Side-chain changes in a nanobody designed against a fungal Y3-like protein

The target was a glycan binding protein Y3-like domain-containing protein from Sordariomycetes fungi. The site lay on its β-strands, together with neighbouring loops, part of a helix and the C-terminal tail. All structures and outcomes here were computed rather than measured, and real binding may differ.

Target sequence: MRSFACLLAGLTLVLGKCHTSGAEWATQRTFALTKAREVCELKFSINRWSAGEALGACYNLDSTKKVDLVLERISTGDDEREISVDECFDGFQKEINGCDQGGVSSYTNWKYSGDANAGQCNADN

Starting nanobody sequence: QVQLVESGGGSVQAGGSLRLSCVASGDISSINAFGWFRQAPGKEREGVAALRRGGGITYYADSVKGRFTVSLDNAKNTVYLQMNSLKPEDTALYYCAAGRNPFWSPRRESYYDYWGQGTQVTVSA

Computed backbone of the complex, before any changes:
Amino acid sequence: MRSFACLLAGLTLVLGKCHTSGAEWATQRTFALTKAREVCELKFSINRWSAGEALGACYNLDSTKKVDLVLERISTGDDEREISVDECFDGFQKEINGCDQGGVSSYTNWKYSGDANAGQCNADN
Amino acid sequence: QVQLVESGGGSVQAGGSLRLSCVASGDISSINAFGWFRQAPGKEREGVAALRRGGGITYYADSVKGRFTVSLDNAKNTVYLQMNSLKPEDTALYYCAAGRNPFWSPRRESYYDYWGQGTQVTVSA
């Protein structure tokens, strides 16, 4: 029972990868999670998403690190979709909490990228 | 003020390759993302590829994935679009675009503040 469920869930839920290069969250993981919820509330959840649309954001985490957050609608169709703040955040928190350098995972409708990188975002906000 | 000048367009047979260049000048320190858009006769302009500055993050329209590669040479302030395995349906006027917005999208023109005049790509059967 569990091995069959794990195999099926692993194939559909494990179509993601942790990054193996770049910066680590280290002490900034909680701050990255704060920014993930922020972008979900302010931008991603209020957007109406056509098939294939992607939006990204960059936030400085400290003087040496930044986070790149990208959401993409990967389901097909002529419809527009919305994503709730909770679903949006849950997708990003899995990449941030589950991967020390961030990661990328695809689900039925959405692809999430949460990536820790060295340096600063190119524009100060 | 930022200026974008595209070059490298031309005519090529199907299956061929071209590399487009876009030289950015002016106040380029404020640019967060670059994009390539194209417009075929009688069609709406569509996003082809996007690159977020400083992070190596790239996005492609499904119709060009695996064939086109966007890149940035920061030393020359030049964005490239390498186009391989060209098809007649790739025939279009190709535009370089640049945006100061901390959010970016490969498809949404409103995220881009500056535009080049375009370079023609023609792919014959």

Residues were numbered sequentially along each chain, not by an antibody scheme, and belong to the nanobody unless marked as the target's. Each design was made from, and compared with, the best one so far, called the baseline.

1. The first design combined I57→L in CDR2 with P106→T in CDR3. I57 had rested against target D68, and P106 against target A54, both in strands. Predicted affinity after these changes stood far above that of the starting nanobody, and this design became the baseline. L57 kept the same contact, while T106 added hydrogen bonds to the backbone of target A54. W104 gained packing against target A54 and V70, and R52 bonded to the backbone of target C121. Proline lacks a backbone NH, so threonine probably allowed better pairing with the strand, although neither change was tested alone.

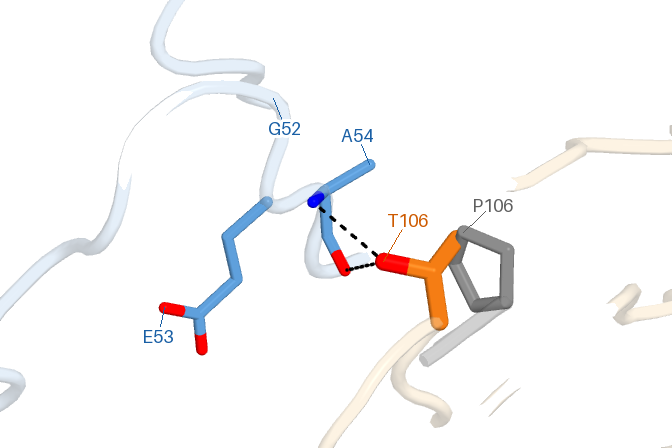
P106→T beside target G52, E53 and A54, with the old side chain gray, the new one orange and target residues blue. These views use one predicted model apiece and draw its polar contacts as dashes; only those that persist from model to model count as bonds in the text.

2. G54→A in CDR2 accompanied F103→M and S105→T in CDR3. The G54 backbone had hydrogen-bonded to target K66, F103 had packed against target V39, K43 and A57, and S105 had grazed target E53, A54 and L55. Owing to these changes, the modelled complex weakened greatly, and the baseline was kept. No reliable binding arrangement emerged. Extra bulk at 54 or 105 may have crowded the interface.

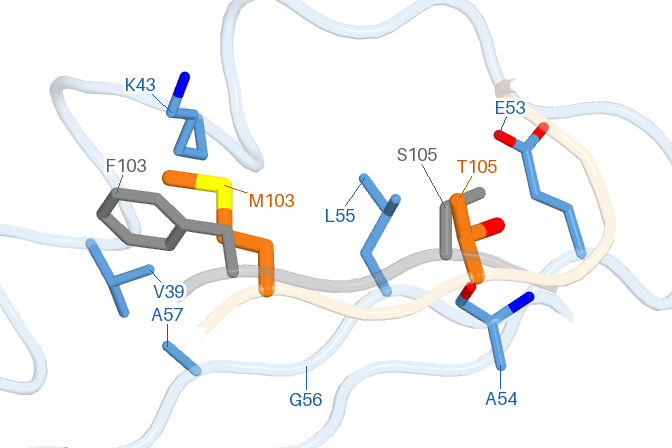
F103→M and S105→T, overlaid on the baseline pose, near target V39, K43, L55 and A57.

3. N32→H in CDR1 was combined with F103→A and S105→Y. N32 had lightly touched target C121 and N122, while F103 and S105 lay as before. Predicted binding went down sharply, and the changes were dropped. The nanobody could not be placed with confidence. Alanine plausibly removed useful packing at 103, and tyrosine may have been too large beside the strand.

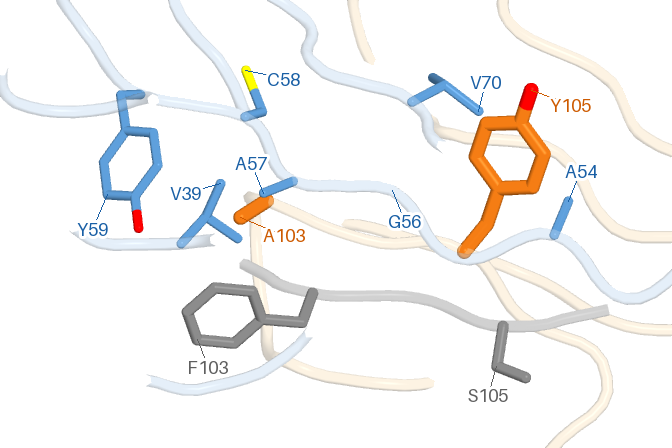
F103→A and S105→Y, overlaid on the baseline pose, near target V39, A54, A57 and V70.

4. This design carried R52→E in CDR2, F103→L and W104→Y. R52 had formed a salt bridge with target D68, F103 had reached the helix, and W104 had packed against target A54 and V70 while pairing with the backbone of target G56. Computed affinity fell far below that of the baseline, which was retained. No dependable pose was found. Repulsion between E52 and target D68, or loss of the broad tryptophan ring, could have contributed.

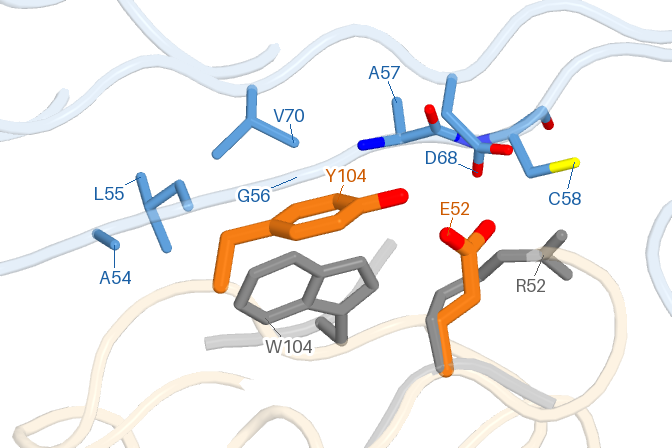
W104→Y and R52→E, overlaid on the baseline pose, near target A54, G56, D68 and V70.

5. F103→M was made alone, replacing the ring that lay against target V39, K43 and A57. Owing to this change, the predicted complex strengthened, giving a new baseline. M103 kept contact with target K43 and A57, R107 gained a salt bridge to target E53, and R52 lost its bond to target C121. A flexible hydrophobic chain may have fitted better between helix and strand. The loss in design 2 therefore probably involved its other changes.

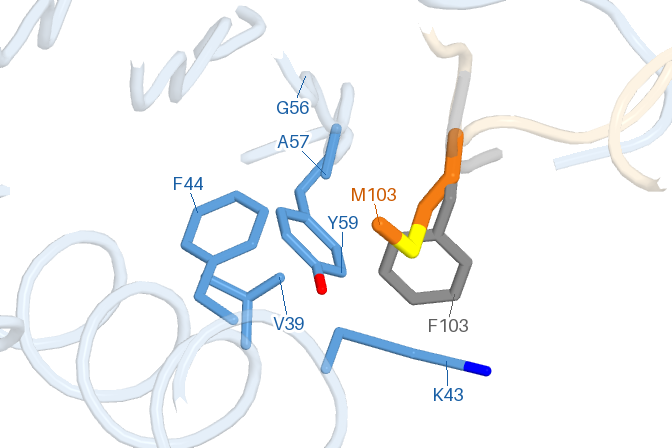
F103→M among target V39, K43, F44, A57 and Y59.

6. G54→A and Y59→M in CDR2 were joined by R107→W in CDR3. G54 had brushed target K66, Y59 had covered target A54, V70 and E72, and R107 had bonded to target S50 and E53. Expected binding dropped steeply, so the baseline stayed. The nanobody adopted a different pose, with M59 touching only target V70, and A54 and W107 making no lasting contact. Losing arginine's polar interactions or tyrosine's packing may have released the original arrangement.

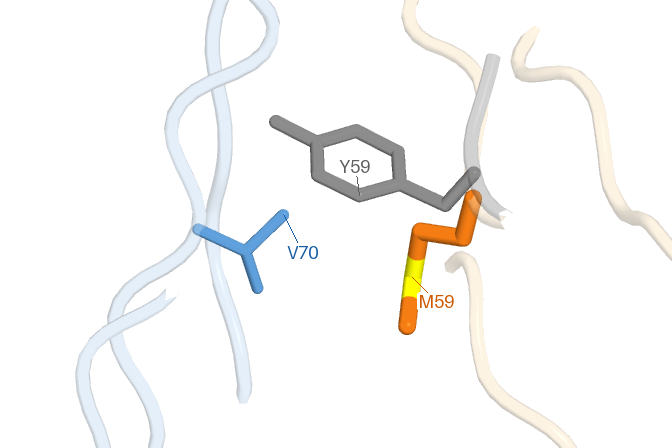
Y59→M beside target V70, with the baseline nanobody overlaid on this design's pose.

7. N101→S altered a CDR3 residue with no stable target contact. Predicted affinity afterwards stood about level with that of the baseline, and the change was not adopted. Serine made no stable contact either, which probably explained the indifference.

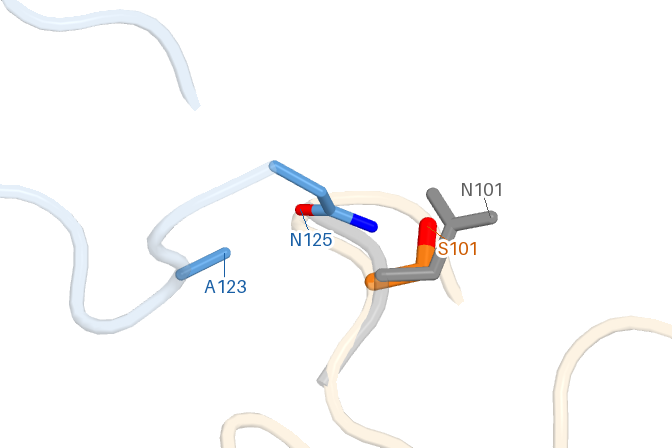
N101→S with target A123 and N125.

8. S29→N and I31→F changed CDR1 residues that had each grazed target N122. With this pair, the modelled complex weakened, and neither was kept. N29 made no steady contact, F31 still only brushed target N122, and L57 lost its packing against target D68. The larger side chains apparently added nothing to offset that loss.

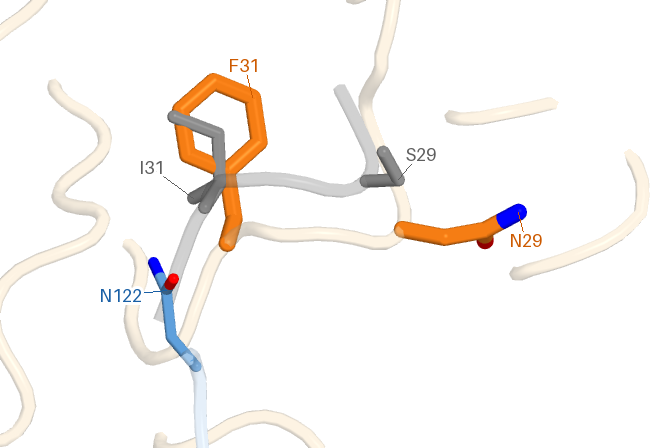
S29→N and I31→F near target N122.

9. I31→A was paired with S105→G. I31 had made marginal contact with target N122, and S105 with target A54 and L55. Computed binding went down markedly, leaving the baseline in place. The pose became uncertain, which such light contacts did not readily explain. Glycine may have made the strand-pairing part of CDR3 too flexible.

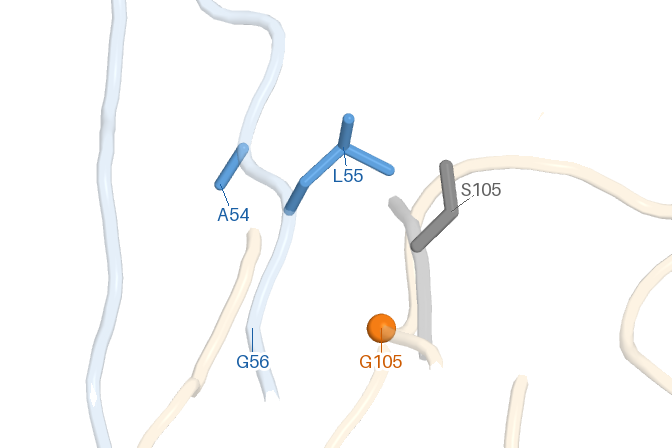
S105→G, overlaid on the baseline pose, beside target A54, L55 and G56.

10. N32→Y, G55→N and E109→P placed a change in each CDR. N32 had packed against target N122, while G55 and E109 had no regular partner. Predicted affinity stood above that of the baseline, and all three were carried forward. Y32 packed against target N122, while N55 and P109 still lacked steady contacts. W104 and S105 gained packing against target L55, and framework D62 against target A51. Meanwhile R52 lost packing against target C58, L57 against target D68, and R107 lost its salt bridge to target E53. A subtle reseating of the loops may have helped, but no single change could be credited.

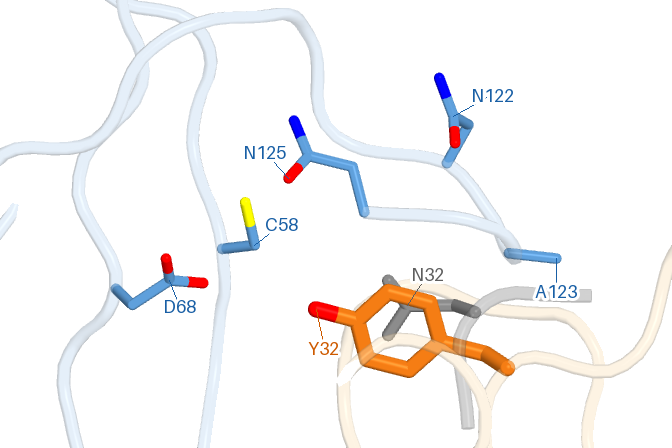
N32→Y near target C58, D68, N122 and A123.

11. R100→T, N101→S and R108→M all lay in CDR3. Only R108 had steadily engaged the target, through hydrogen bonds to its N47 and R48 and a salt bridge to its E53. Owing to these changes, the computed complex strengthened, and the design became the baseline. T100 and S101 made no stable contact, and M108 merely grazed target E53. However, R107 regained its salt bridge to that residue and bonded to the backbone of target R48. Removing the adjacent arginine may have left this patch free for R107.

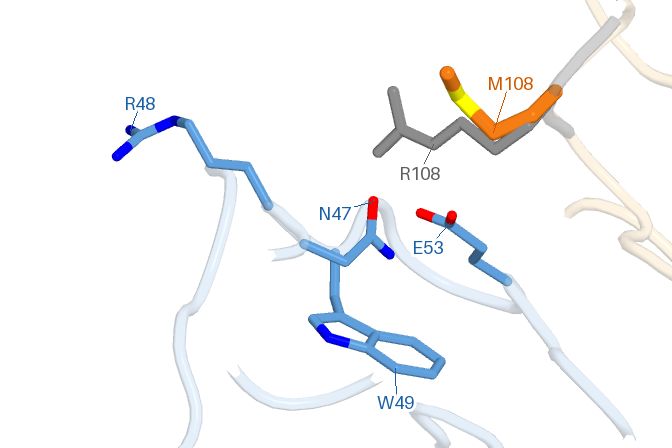
R108→M near target N47, R48, W49 and E53.

12. R52→G, R107→N and Y111→W were made together. R52 had bonded to the backbone of target N125, R107 had engaged target R48, S50, E53 and E80, and Y111 in CDR3 had skimmed target K43 and L55. Predicted binding fell heavily, and the baseline was unchanged. No trustworthy placement resulted. Short, neutral asparagine could not reproduce the salt bridges of R107, a likely but unisolated cause.

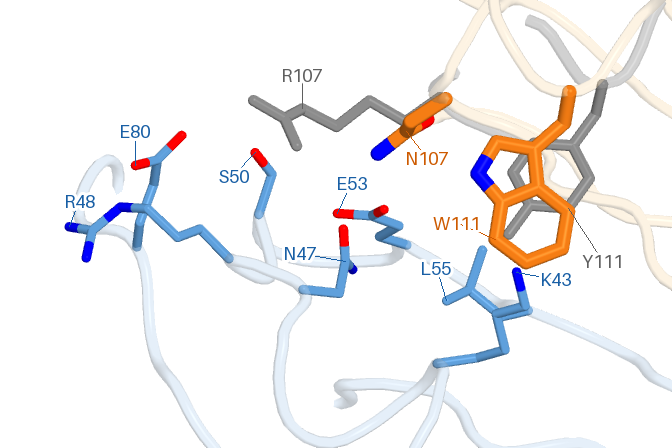
R107→N and Y111→W near target K43, S50, E53, L55 and E80.

13. This design combined Y32→N, R52→L and T106→L. Y32 had lain against target N122 and A123, R52 had bonded to target N125, and T106 to target A54. Modelled affinity stood far below that of the baseline, and the changes were discarded. The pose shifted, leaving N32 and L52 with only glancing contacts. R53 lost its hold on target A123 and D124, and D62 its backbone bond to target A51. L106 kept only backbone pairing with target A54, suggesting that threonine's small, hydroxyl-bearing side chain also mattered.

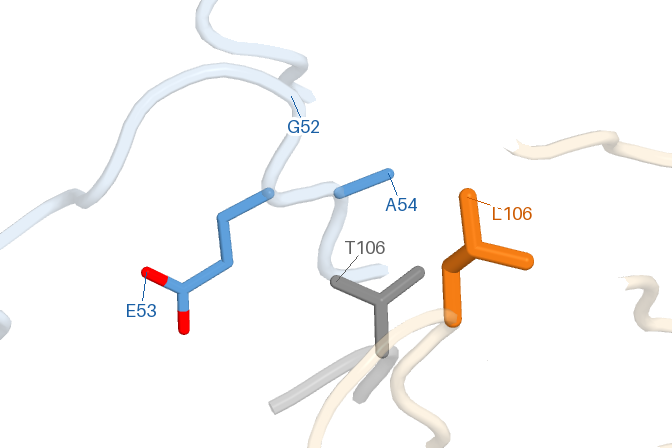
T106→L beside target G52, E53 and A54.

14. I31→W and T106→Y introduced large aromatic rings. I31 had brushed target A123, and T106 had been hydrogen-bonded to target A54. With these changes, the predicted complex weakened severely, and the baseline remained. The nanobody had no well-defined position. Tyrosine probably did not fit against the strand, although W31 may have contributed.

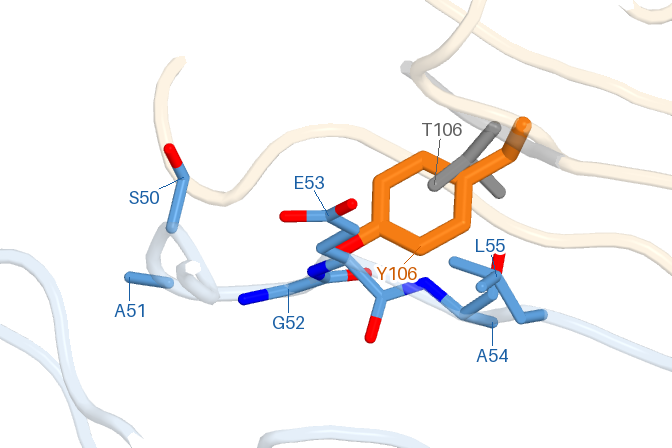
T106→Y, overlaid on the baseline pose, near target A51, G52, E53 and A54.

15. R53→H in CDR2 accompanied R107→K. R53 had packed against target A123 and formed a salt bridge with target D124, while R107 had bridged to target E53 and E80. Expected binding went down, and neither change was retained. K107 reproduced the arginine's contacts, whereas H53 only grazed target N125. Y32 and R52 traded tail contacts for bonds to target D68. The loosened grip on the tail seemed the likelier cause.

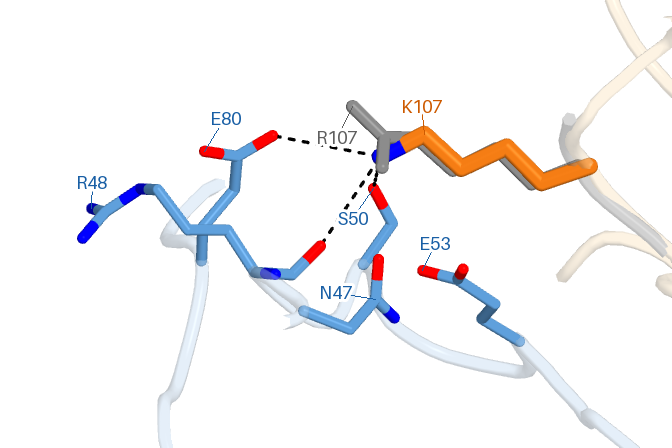
R107→K among target R48, S50, E53 and E80.

16. Y32→N and R52→K were combined with T106→P. Y32 and R52 had contacted the target's tail, and T106 had paired with target A54. Computed affinity stood far below that of the baseline, which was kept. In a different pose, N32 and K52 made no steady contact, and P106 touched target A54 without hydrogen bonding. Lost strand pairing and lost tail contacts probably both played a part.

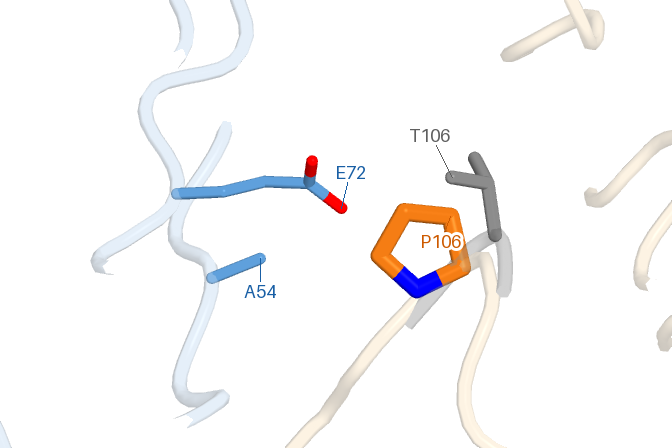
T106→P near target A54 and E72, with the baseline nanobody overlaid on this design's pose.

Design 11 was the best overall, with a confidently modelled interface and predicted binding far above that of the start. It carried N32→Y, G55→N, I57→L, R100→T, N101→S, F103→M, P106→T, R108→M and E109→P.

Final nanobody sequence: QVQLVESGGGSVQAGGSLRLSCVASGDISSIYAFGWFRQAPGKEREGVAALRRGNGLTYYADSVKGRFTVSLDNAKNTVYLQMNSLKPEDTALYYCAAGTSPMWSTRMPSYYDYWGQGTQVTVSA

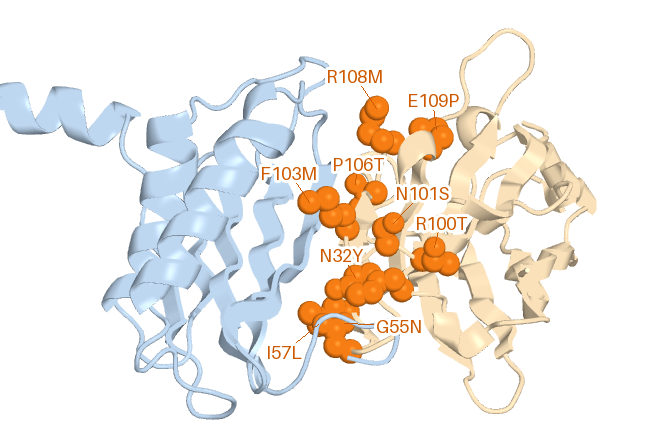
The final complex, with the target pale blue, the nanobody pale orange and side chains that differ from the start as orange spheres.

The predictions favored a CDR3 running along the target's strand, with the backbones of P102, W104 and T106 paired to target C58, G56 and A54. Methionine was preferred to phenylalanine at 103, the only gain traced to a single change. Less directly, the results supported a broad aromatic ring at 104, serine at 105, threonine at 106, and a long, positive side chain at 107 facing target E53 and E80. Around this core, they favored aromatic Y32 and arginines at 52 and 53 against the target's tail. Y59 packed against target A54 and V70, and framework D62 and K65 met target A51 and E72.

The predictions disfavored designs with proline or bulky residues at 106, an uncharged residue at 107, or replacements for I31, R52, R53, G54 or S105. Each of these was tested only alongside other changes, so their individual costs remained uncertain.